Biochemist: Which surface does this antibody Fv cover on its target, an HTH cro/C1-type domain-containing protein?

Target: MKLQNRVREFRAKHRLSQGDLGKAIGSSRQTISLIERGDYAPSIVLSLKIAHIFNVPVEEIFTLVEGEEDDEE

Starting design: VH: QVQLVQSGAEVKKPGSSVKVSCRASGGTFKWARFSWVRQAPGQGLEWMGGILPIVGLTHYAQKFQGRVTITADASTSTAYMELSSLRSEDTAVYYCARENLGFVKIPSKDDEDKDYWGQGTLVTVSS VL: AIRMTQSPSSVSASVGDRVTITCRASQSVSSYLAWYQQKPGKAPKLLIYSASTLESGVPSRFSGSGSGTDFTLTISSLQPEDFATYYCQQYRTYPWTFGPGTKVDIK

Backbone model:
């Protein structure tokens, strides 16, 4: 299972920079960049903050998809 | 308890501007959504726009685009709505509302996550 | 913007009557619809959100149903304090929009 996300899409729709979003949720521009690339799975707290800012259900932003090798236990 | 207190009634001439304040007490301010809704005499409710203070993100109804500016000041927990180029059709009661409509609940200290409305501000535009 | 309509525009009813108000959206709003009650001289009060969820403290005689474009507010047994104007509002897509209102009067 792999985390897929639409953070970049929703951020652009709202005309927010990575820095703007990062600052608002108590994170950094770099963390937003990592999230958008799929290199960092945000905490539930960060995910809910992002969903609140975009005003959409969290599952419209973040979804689990089949991945080759994400089942690291 | 969450409470929204708006600035007092105003009488304005056509072509001028009005800025209505909405001071929030209780609950969180930055993460709450604030909307401005007006109601002309004998008419229905009209959504004007809103703001999410944590990012300063605003949305406006098309009818008011270019004439309305909604802002928020987190240091005073106050939202503002400024409407310019006033005309007689802008005579209305203007409400602010702290809405908890959305997909993520942001709880308040008062143990209830209700929407809250200010008392309304009458703006009369006459020559 | 999503246009909202309501039917009827007004209704005269007696205490104890069942009152049904409908709301229609010009495009799907999924279940992101709210109902408000407003009495003369007062700010609106939220009754129902997410189409069917009662706000805290709202009497159970109020209920909401529907999804997509067609929604209904029902008052199962009208009480004297229920004479008011009722508005639907969609919050699926900015700009948010209200319906034109339905006035419920005492017969």
């Amino acid at each position: 299972m792999k985390l897929q996300n639409r953070v970049r899409e929703f951020r652009a729709k709202h005309r927010l920079s990575q820095g703007d979003l990062g600052k608002a949720i108590g994170s950094s521009r770099q963390t937003i960049s990592l999230i958008e690339r799929g290199d960092y799975a945000p905490s539930i707290v960060l995910s809910l903050k992002i969903a609140h800012i975009f005003n959409v259900p969290v599952e419209e932003i973040f979804t689990l998809v089949e991945g080759e090798e994400d089942d690291e236990e | 308890q969450v409470q929204l207190v708006q600035s007092g009634a105003e009488v304005k001439k056509p072509g001028s501007s009005v800025k209505v304040s909405c001071r929030a007490s209780g609950g969180t301010f930055k993460w709450a959504r604030f909307s401005w809704v007006r109601q002309a005499p004998g008419q229905g409710l009209e959504w004007m726009g809103g703001i999410l203070p944590i990012v300063g993100l605003t949305h406006y109804a098309q009818k008011f685009q270019g004439r309305v500016t909604i802002t928020a000041d987190a240091s005073t927990s106050t939202a503002y709505m400024e409407l310019s180029s006033l005309r007689s059709e802008d005579t209305a009661v203007y409400y602010c509302a702290r809405e908890n409509l959305g997909f993520v609940k942001i709880p308040s200290k008062d143990d209830e996550d209700k929407d809250y409305w200010g008392q309304g501000t009458l703006v009369t535009v006459s020559s | 913007a999503i246009r909202m309509t309501q039917s009827p525009s007004s209704v005269s009813a007696s205490v104890g009557d069942r009152v049904t108000i409908t709301c229609r959206a010009s495009q799907s709003v999924s279940s992101y619809l709210a109902w408000y009650q407003q009495k003369p001289g007062k700010a609106p009060k939220l009754l129902i959100y997410s189409a069917s969820t009662l706000e805290s403290g709202v009497p159970s005689r109020f209920s909401g149903s529907g999804s997509g474009t067609d929604f209904t507010l029902t008052i199962s047994s009208l009480q004297p304090e229920d004479f008011a104007t009722y508005y639907c509002q969609q919050y699926r897509t900015y700009p948010w929009t209200f319906g034109p209102g339905t006035k419920v009067d005492i017969k």

Structural biologist: A largely helical patch around target Ala24 and Leu48 to Ile53, bordered by His14, Glu60 and the Asn55 to Pro57 loop. Numbering is sequential along each chain. Every structure and outcome here is computed, not measured in a lab.

Biochemist: What is the net effect of heavy-chain Trp31Ala/Arg33Thr?

Structural biologist: A large predicted loss in binding. In CDR-H1, Trp31 lies against target Ala24, Ile25, Lys49, His52 and Ile53, with a backbone hydrogen bond to His52. Arg33 bonds to His52's backbone and touches Asn55. The mutant has no reliable placement, plausibly because short side chains cannot span this surface.

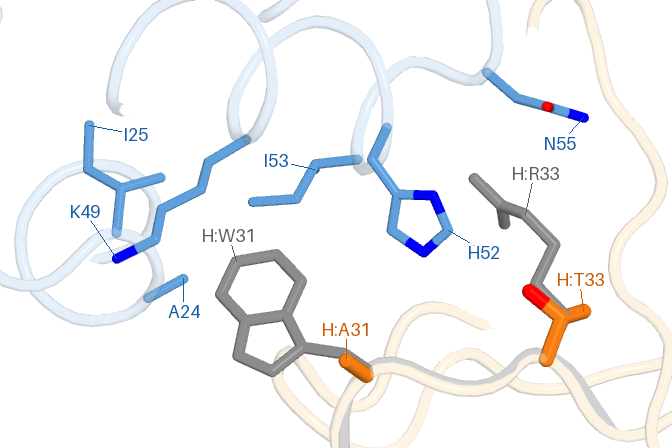
Heavy-chain Trp31Ala/Arg33Thr laid onto the parent's pose near target His52 and Asn55, with old side chains gray, new ones orange and target residues blue. In every panel, a dashed line is a polar contact in that particular model; the text follows the consensus of the predictions, so the two can differ.

Biochemist: Would heavy-chain Leu52Phe/Ile54Leu/Ile106Asn be a step backward?

Structural biologist: Yes, predicted binding worsens sharply. CDR-H2's Leu52 meets target His52 and Ile53, Ile54 meets Ala24, and CDR-H3's Ile106 meets His52. The mutant cannot be placed confidently; altered shape or added polarity could spoil these nonpolar contacts.

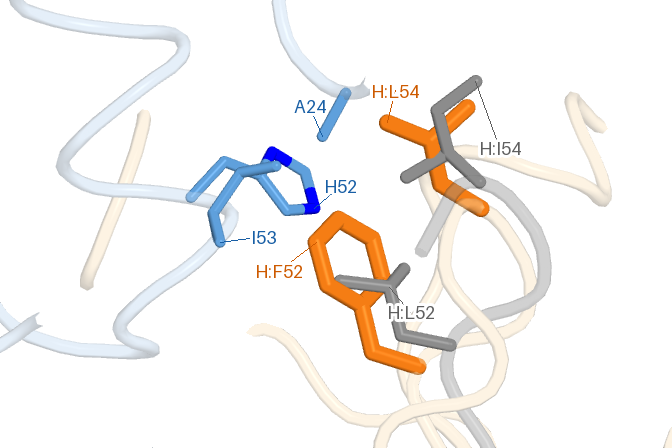
Heavy-chain Leu52Phe/Ile54Leu near target Ala24, His52 and Ile53.

Biochemist: How does heavy-chain Leu57Ile with light-chain Tyr94Arg rank against the parent sequence?

Structural biologist: About level in predicted binding. Ile57 keeps leucine's contact with target His14 and adds Leu16, while Arg94 rests on Asn55, which tyrosine only grazes. The extra contact brings no evident benefit, and the parent stays.

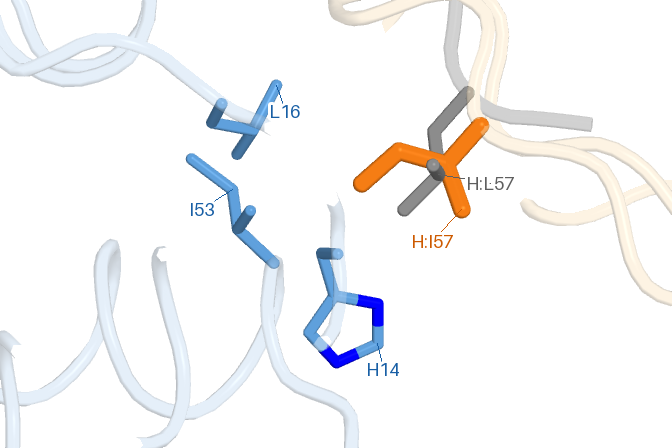
Heavy-chain Leu57Ile near target His14, Leu16 and Ile53.

Biochemist: What does heavy-chain Trp31Met/Phe103Val do overall?

Structural biologist: It lowers predicted binding. Met31 keeps the backbone bond to target His52 but loses tryptophan's packing. In CDR-H3, Val103 still covers target Asn55, Val56 and Pro57, adding a backbone bond to Asn55. Heavy-chain Val55 switches from target Ile53 to Leu16. I suspect the missing indole ring, though neither mutation is isolated.

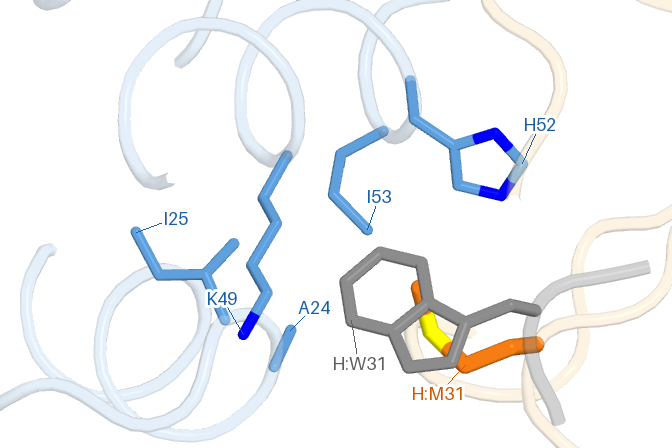
Heavy-chain Trp31Met near target Ala24, Lys49, His52 and Ile53.

Biochemist: Is heavy-chain Leu57Tyr/Val104Glu with light-chain Tyr32Asp a setback?

Structural biologist: Yes, a severe one in the prediction, leaving no dependable pose. Val104 normally sits against target Leu48, Ala51 and His52, where burying a charge is probably costly. Tyrosine may also crowd target His14, while the original Tyr32 only brushes Pro57.

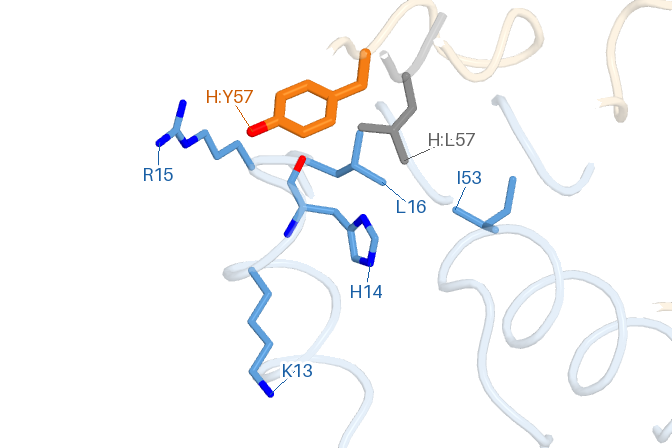
Heavy-chain Leu57Tyr near target His14, Leu16 and Ile53.

Biochemist: Where does heavy-chain Trp31Tyr/Arg33Ser rank?

Structural biologist: Far below the parent sequence in predicted binding, with its placement uncertain. Tyrosine is aromatic but smaller than tryptophan, and serine lacks arginine's reach toward target His52. An aromatic at 31 apparently cannot suffice when Arg33 goes too.

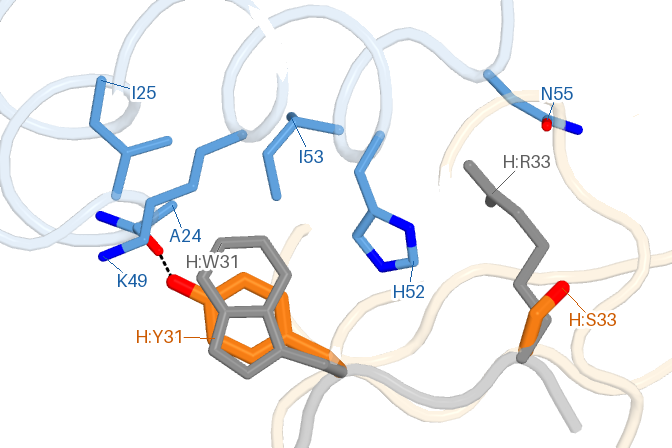
Heavy-chain Trp31Tyr/Arg33Ser near target His52, Ile53 and Asn55.

Biochemist: What is the net result of heavy-chain Leu52Tyr/Leu101Arg?

Structural biologist: A large predicted loss, without a trustworthy pose. As with phenylalanine, a ring may not fit leucine's space against target His52 and Ile53. However, Arg101 also introduces charge where leucine skims Asn55.

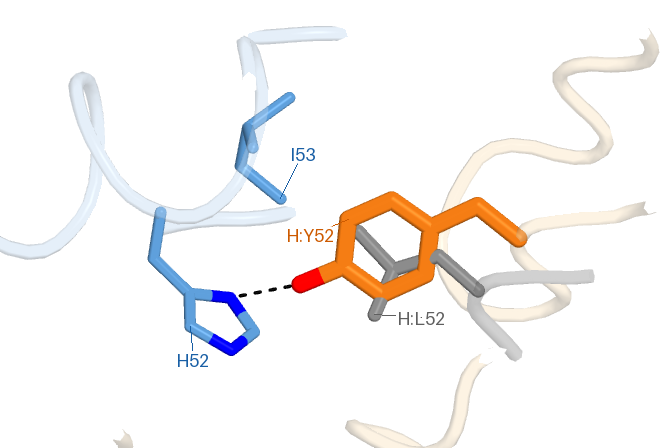
Heavy-chain Leu52Tyr near target His52 and Ile53.

Biochemist: Would heavy-chain Asp110Lys with light-chain Ala51Thr/Tyr94Pro move us backward?

Structural biologist: No, predicted binding stands about still. Positions 110 and 51 make no lasting target contact either way, and Pro94 gives up only a faint touch on target Asn55. The parent sequence stays.

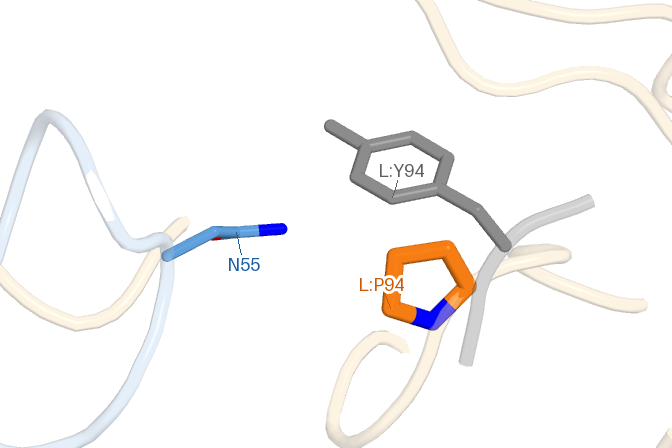
Light-chain Tyr94Pro near target Asn55.

Biochemist: How does heavy-chain Leu57Ile/Glu99Val compare?

Structural biologist: Above the parent sequence in predicted binding, so it becomes the new parent. Ile57 retains target His14, and position 99 stays off the target. Heavy-chain Arg33 gains a hydrogen bond to target Asn55, and heavy-chain Val55 adds Leu16. Val99 might act indirectly through CDR-H3, but neither mutation appears alone.

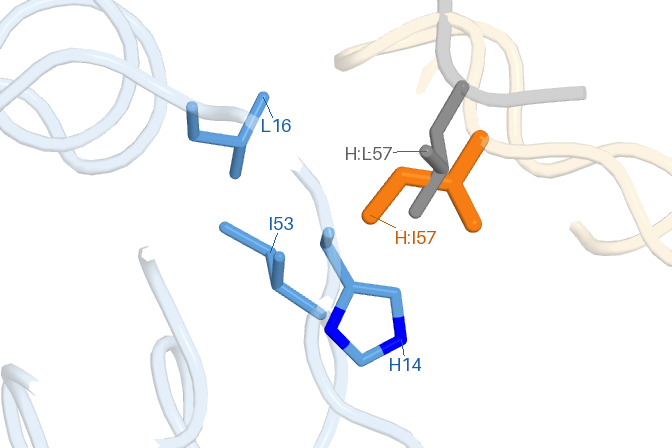
Heavy-chain Leu57Ile near target His14, Leu16 and Ile53.

Biochemist: What is the net effect of heavy-chain Gly102Leu with light-chain Tyr32Ala?

Structural biologist: A predicted loss. Glycine grazes target Asn55, whereas Leu102 reaches His52; Ala32 lets go of Pro57. Heavy-chain Leu52 loses target His52, Trp31 loses Ile25, and Arg33 trades its Asn55 bond for one to Ile53's backbone. Despite new contacts with target His14 and Leu16, the added bulk may unsettle neighbouring residues.

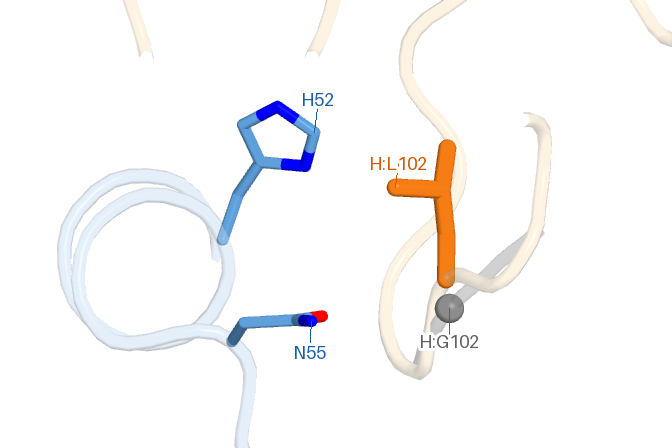
Heavy-chain Gly102Leu near target His52 and Asn55.

Biochemist: Would heavy-chain Val55Thr with light-chain Tyr32Thr/Tyr94Phe be a step backward?

Structural biologist: Yes, predicted binding worsens. The more polar Thr55 keeps target Ile53 but loses Leu16, which heavy-chain Ile57 picks up. Thr32 leaves Pro57, and Phe94 lacks the hydrogen bond tyrosine makes to Asn55 in this parent. Heavy-chain Arg33 also loses its Asn55 bond, so several changes could contribute.

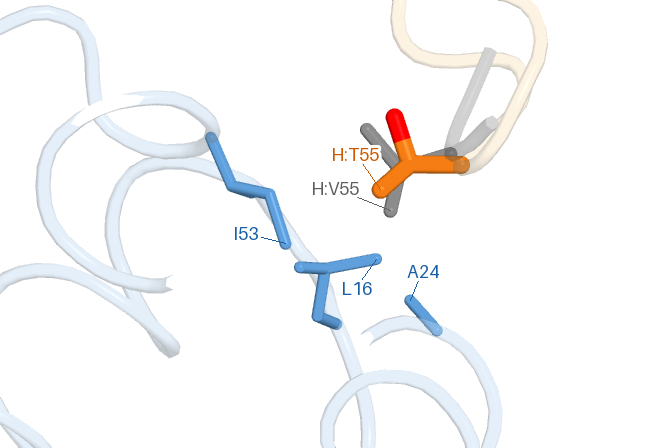
Heavy-chain Val55Thr near target Leu16, Ala24 and Ile53.

Biochemist: Where would you place heavy-chain Ile106Val with light-chain Arg92Ser/Tyr94Ser?

Structural biologist: Far below the parent sequence in predicted binding, with no convincing pose. In CDR-L3, serines can reproduce neither Arg92's salt bridge to target Glu60 nor Tyr94's reach to Asn55. Val106 also offers His52 less surface. Since other designs tolerate replacing Tyr94, I suspect the other mutations more.

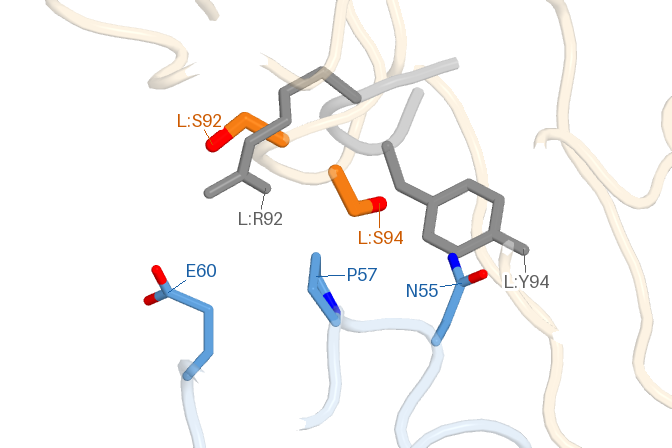
Light-chain Arg92Ser/Tyr94Ser near target Asn55, Pro57 and Glu60.

Biochemist: What is the overall effect of heavy-chain Phe103His with light-chain Glu55Gln?

Structural biologist: Weaker predicted binding. Light-chain 55 stays off the target. His103 keeps target Asn55, Val56 and Pro57 and adds a backbone bond to Asn55, but heavy-chain Trp31 loses Ile25, Val104 loses Leu48, and Arg33 loses its Asn55 bond. Together with the valine design, this suggests a large nonpolar ring fits best.

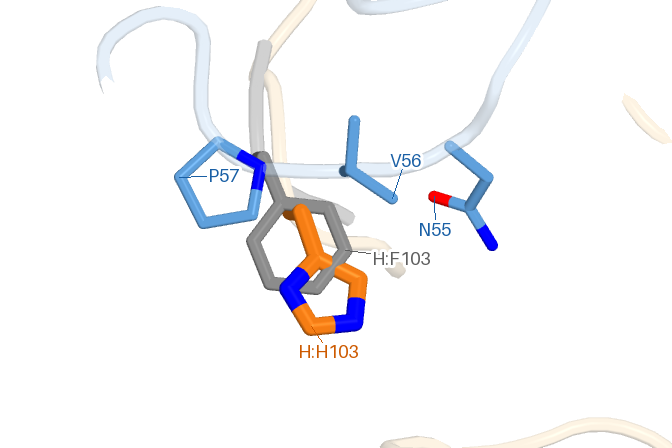
Heavy-chain Phe103His near target Asn55, Val56 and Pro57.

Biochemist: Is heavy-chain Ile57Trp with light-chain Tyr32Asn/Tyr94Arg a step back?

Structural biologist: Yes, predicted binding falls steeply and the pose becomes unreliable. Tryptophan, like tyrosine, may be too bulky beside target His14. Arg94 was tolerated earlier, although this parent has Tyr94's bond to Asn55 to lose, and replacing Tyr32 near Pro57 could also matter.

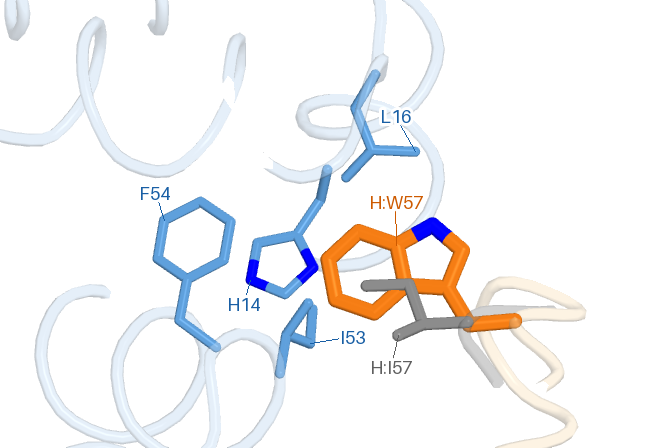
Heavy-chain Ile57Trp near target His14, Leu16 and Ile53.

Biochemist: How should heavy-chain Thr28Asn/Pro107Ile/Glu112Lys be ranked?

Structural biologist: Above the parent sequence in predicted binding, and it is carried forward. None of these CDR-H1 and CDR-H3 positions steadily touches the target before or after, and light-chain Tyr94 even loses its bond to target Asn55. The contacts do not explain the gain.

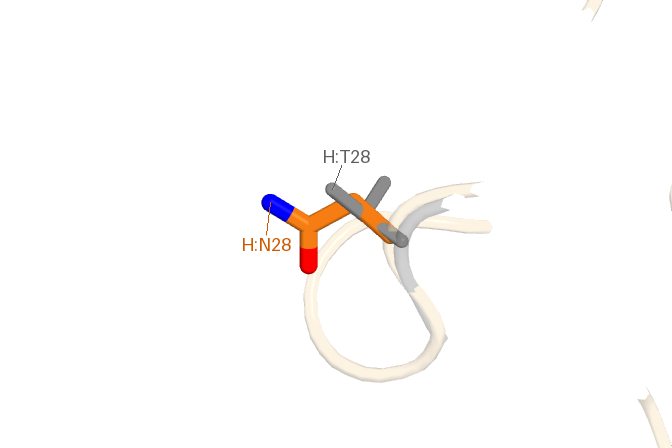
Heavy-chain Thr28Asn, with no target residue close enough to draw.

Biochemist: Which design is best overall?

Structural biologist: That one, carrying heavy-chain Thr28Asn/Leu57Ile/Glu99Val/Pro107Ile/Glu112Lys. Its interface is confidently modelled, and its predicted binding is far better than the starting design's.

Final design: VH: QVQLVQSGAEVKKPGSSVKVSCRASGGNFKWARFSWVRQAPGQGLEWMGGILPIVGITHYAQKFQGRVTITADASTSTAYMELSSLRSEDTAVYYCARVNLGFVKIISKDDKDKDYWGQGTLVTVSS VL: AIRMTQSPSSVSASVGDRVTITCRASQSVSSYLAWYQQKPGKAPKLLIYSASTLESGVPSRFSGSGSGTDFTLTISSLQPEDFATYYCQQYRTYPWTFGPGTKVDIK

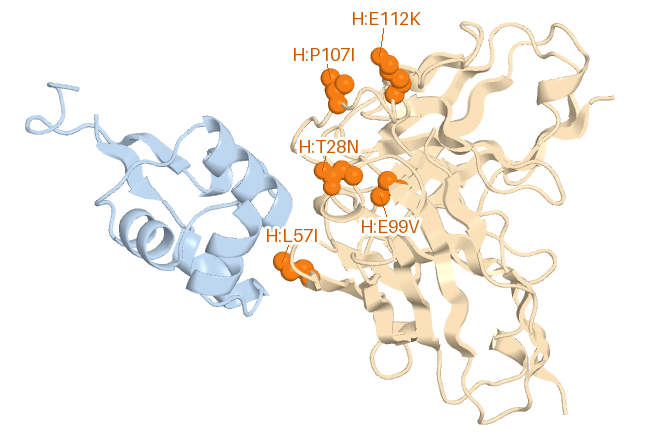
The final complex, with the target pale blue, the binder pale orange and side chains differing from the start as orange spheres.

Biochemist: So what does this target want from a binder?

Structural biologist: The predictions favor nonpolar cover around target His52 and Ile53: a broad tryptophan at heavy-chain 31, with aliphatic side chains at 52, 54, 55, 104 and 106. They favor isoleucine or leucine at heavy-chain 57 against target His14, and phenylalanine at 103 over the Asn55 to Pro57 loop. Long arginines supply the polar links, heavy-chain 33 to target His52 and Asn55, and light-chain 92 to Glu60.

They disfavor shrinking those large side chains, aromatics at heavy-chain 52 or 57, bulk at 102, and polarity in the nonpolar contacts. Every design replacing light-chain Tyr32 also fares worse. Because mutations come in groups, each preference is an inference, but the predicted gains preserve this core and mostly change residues outside it.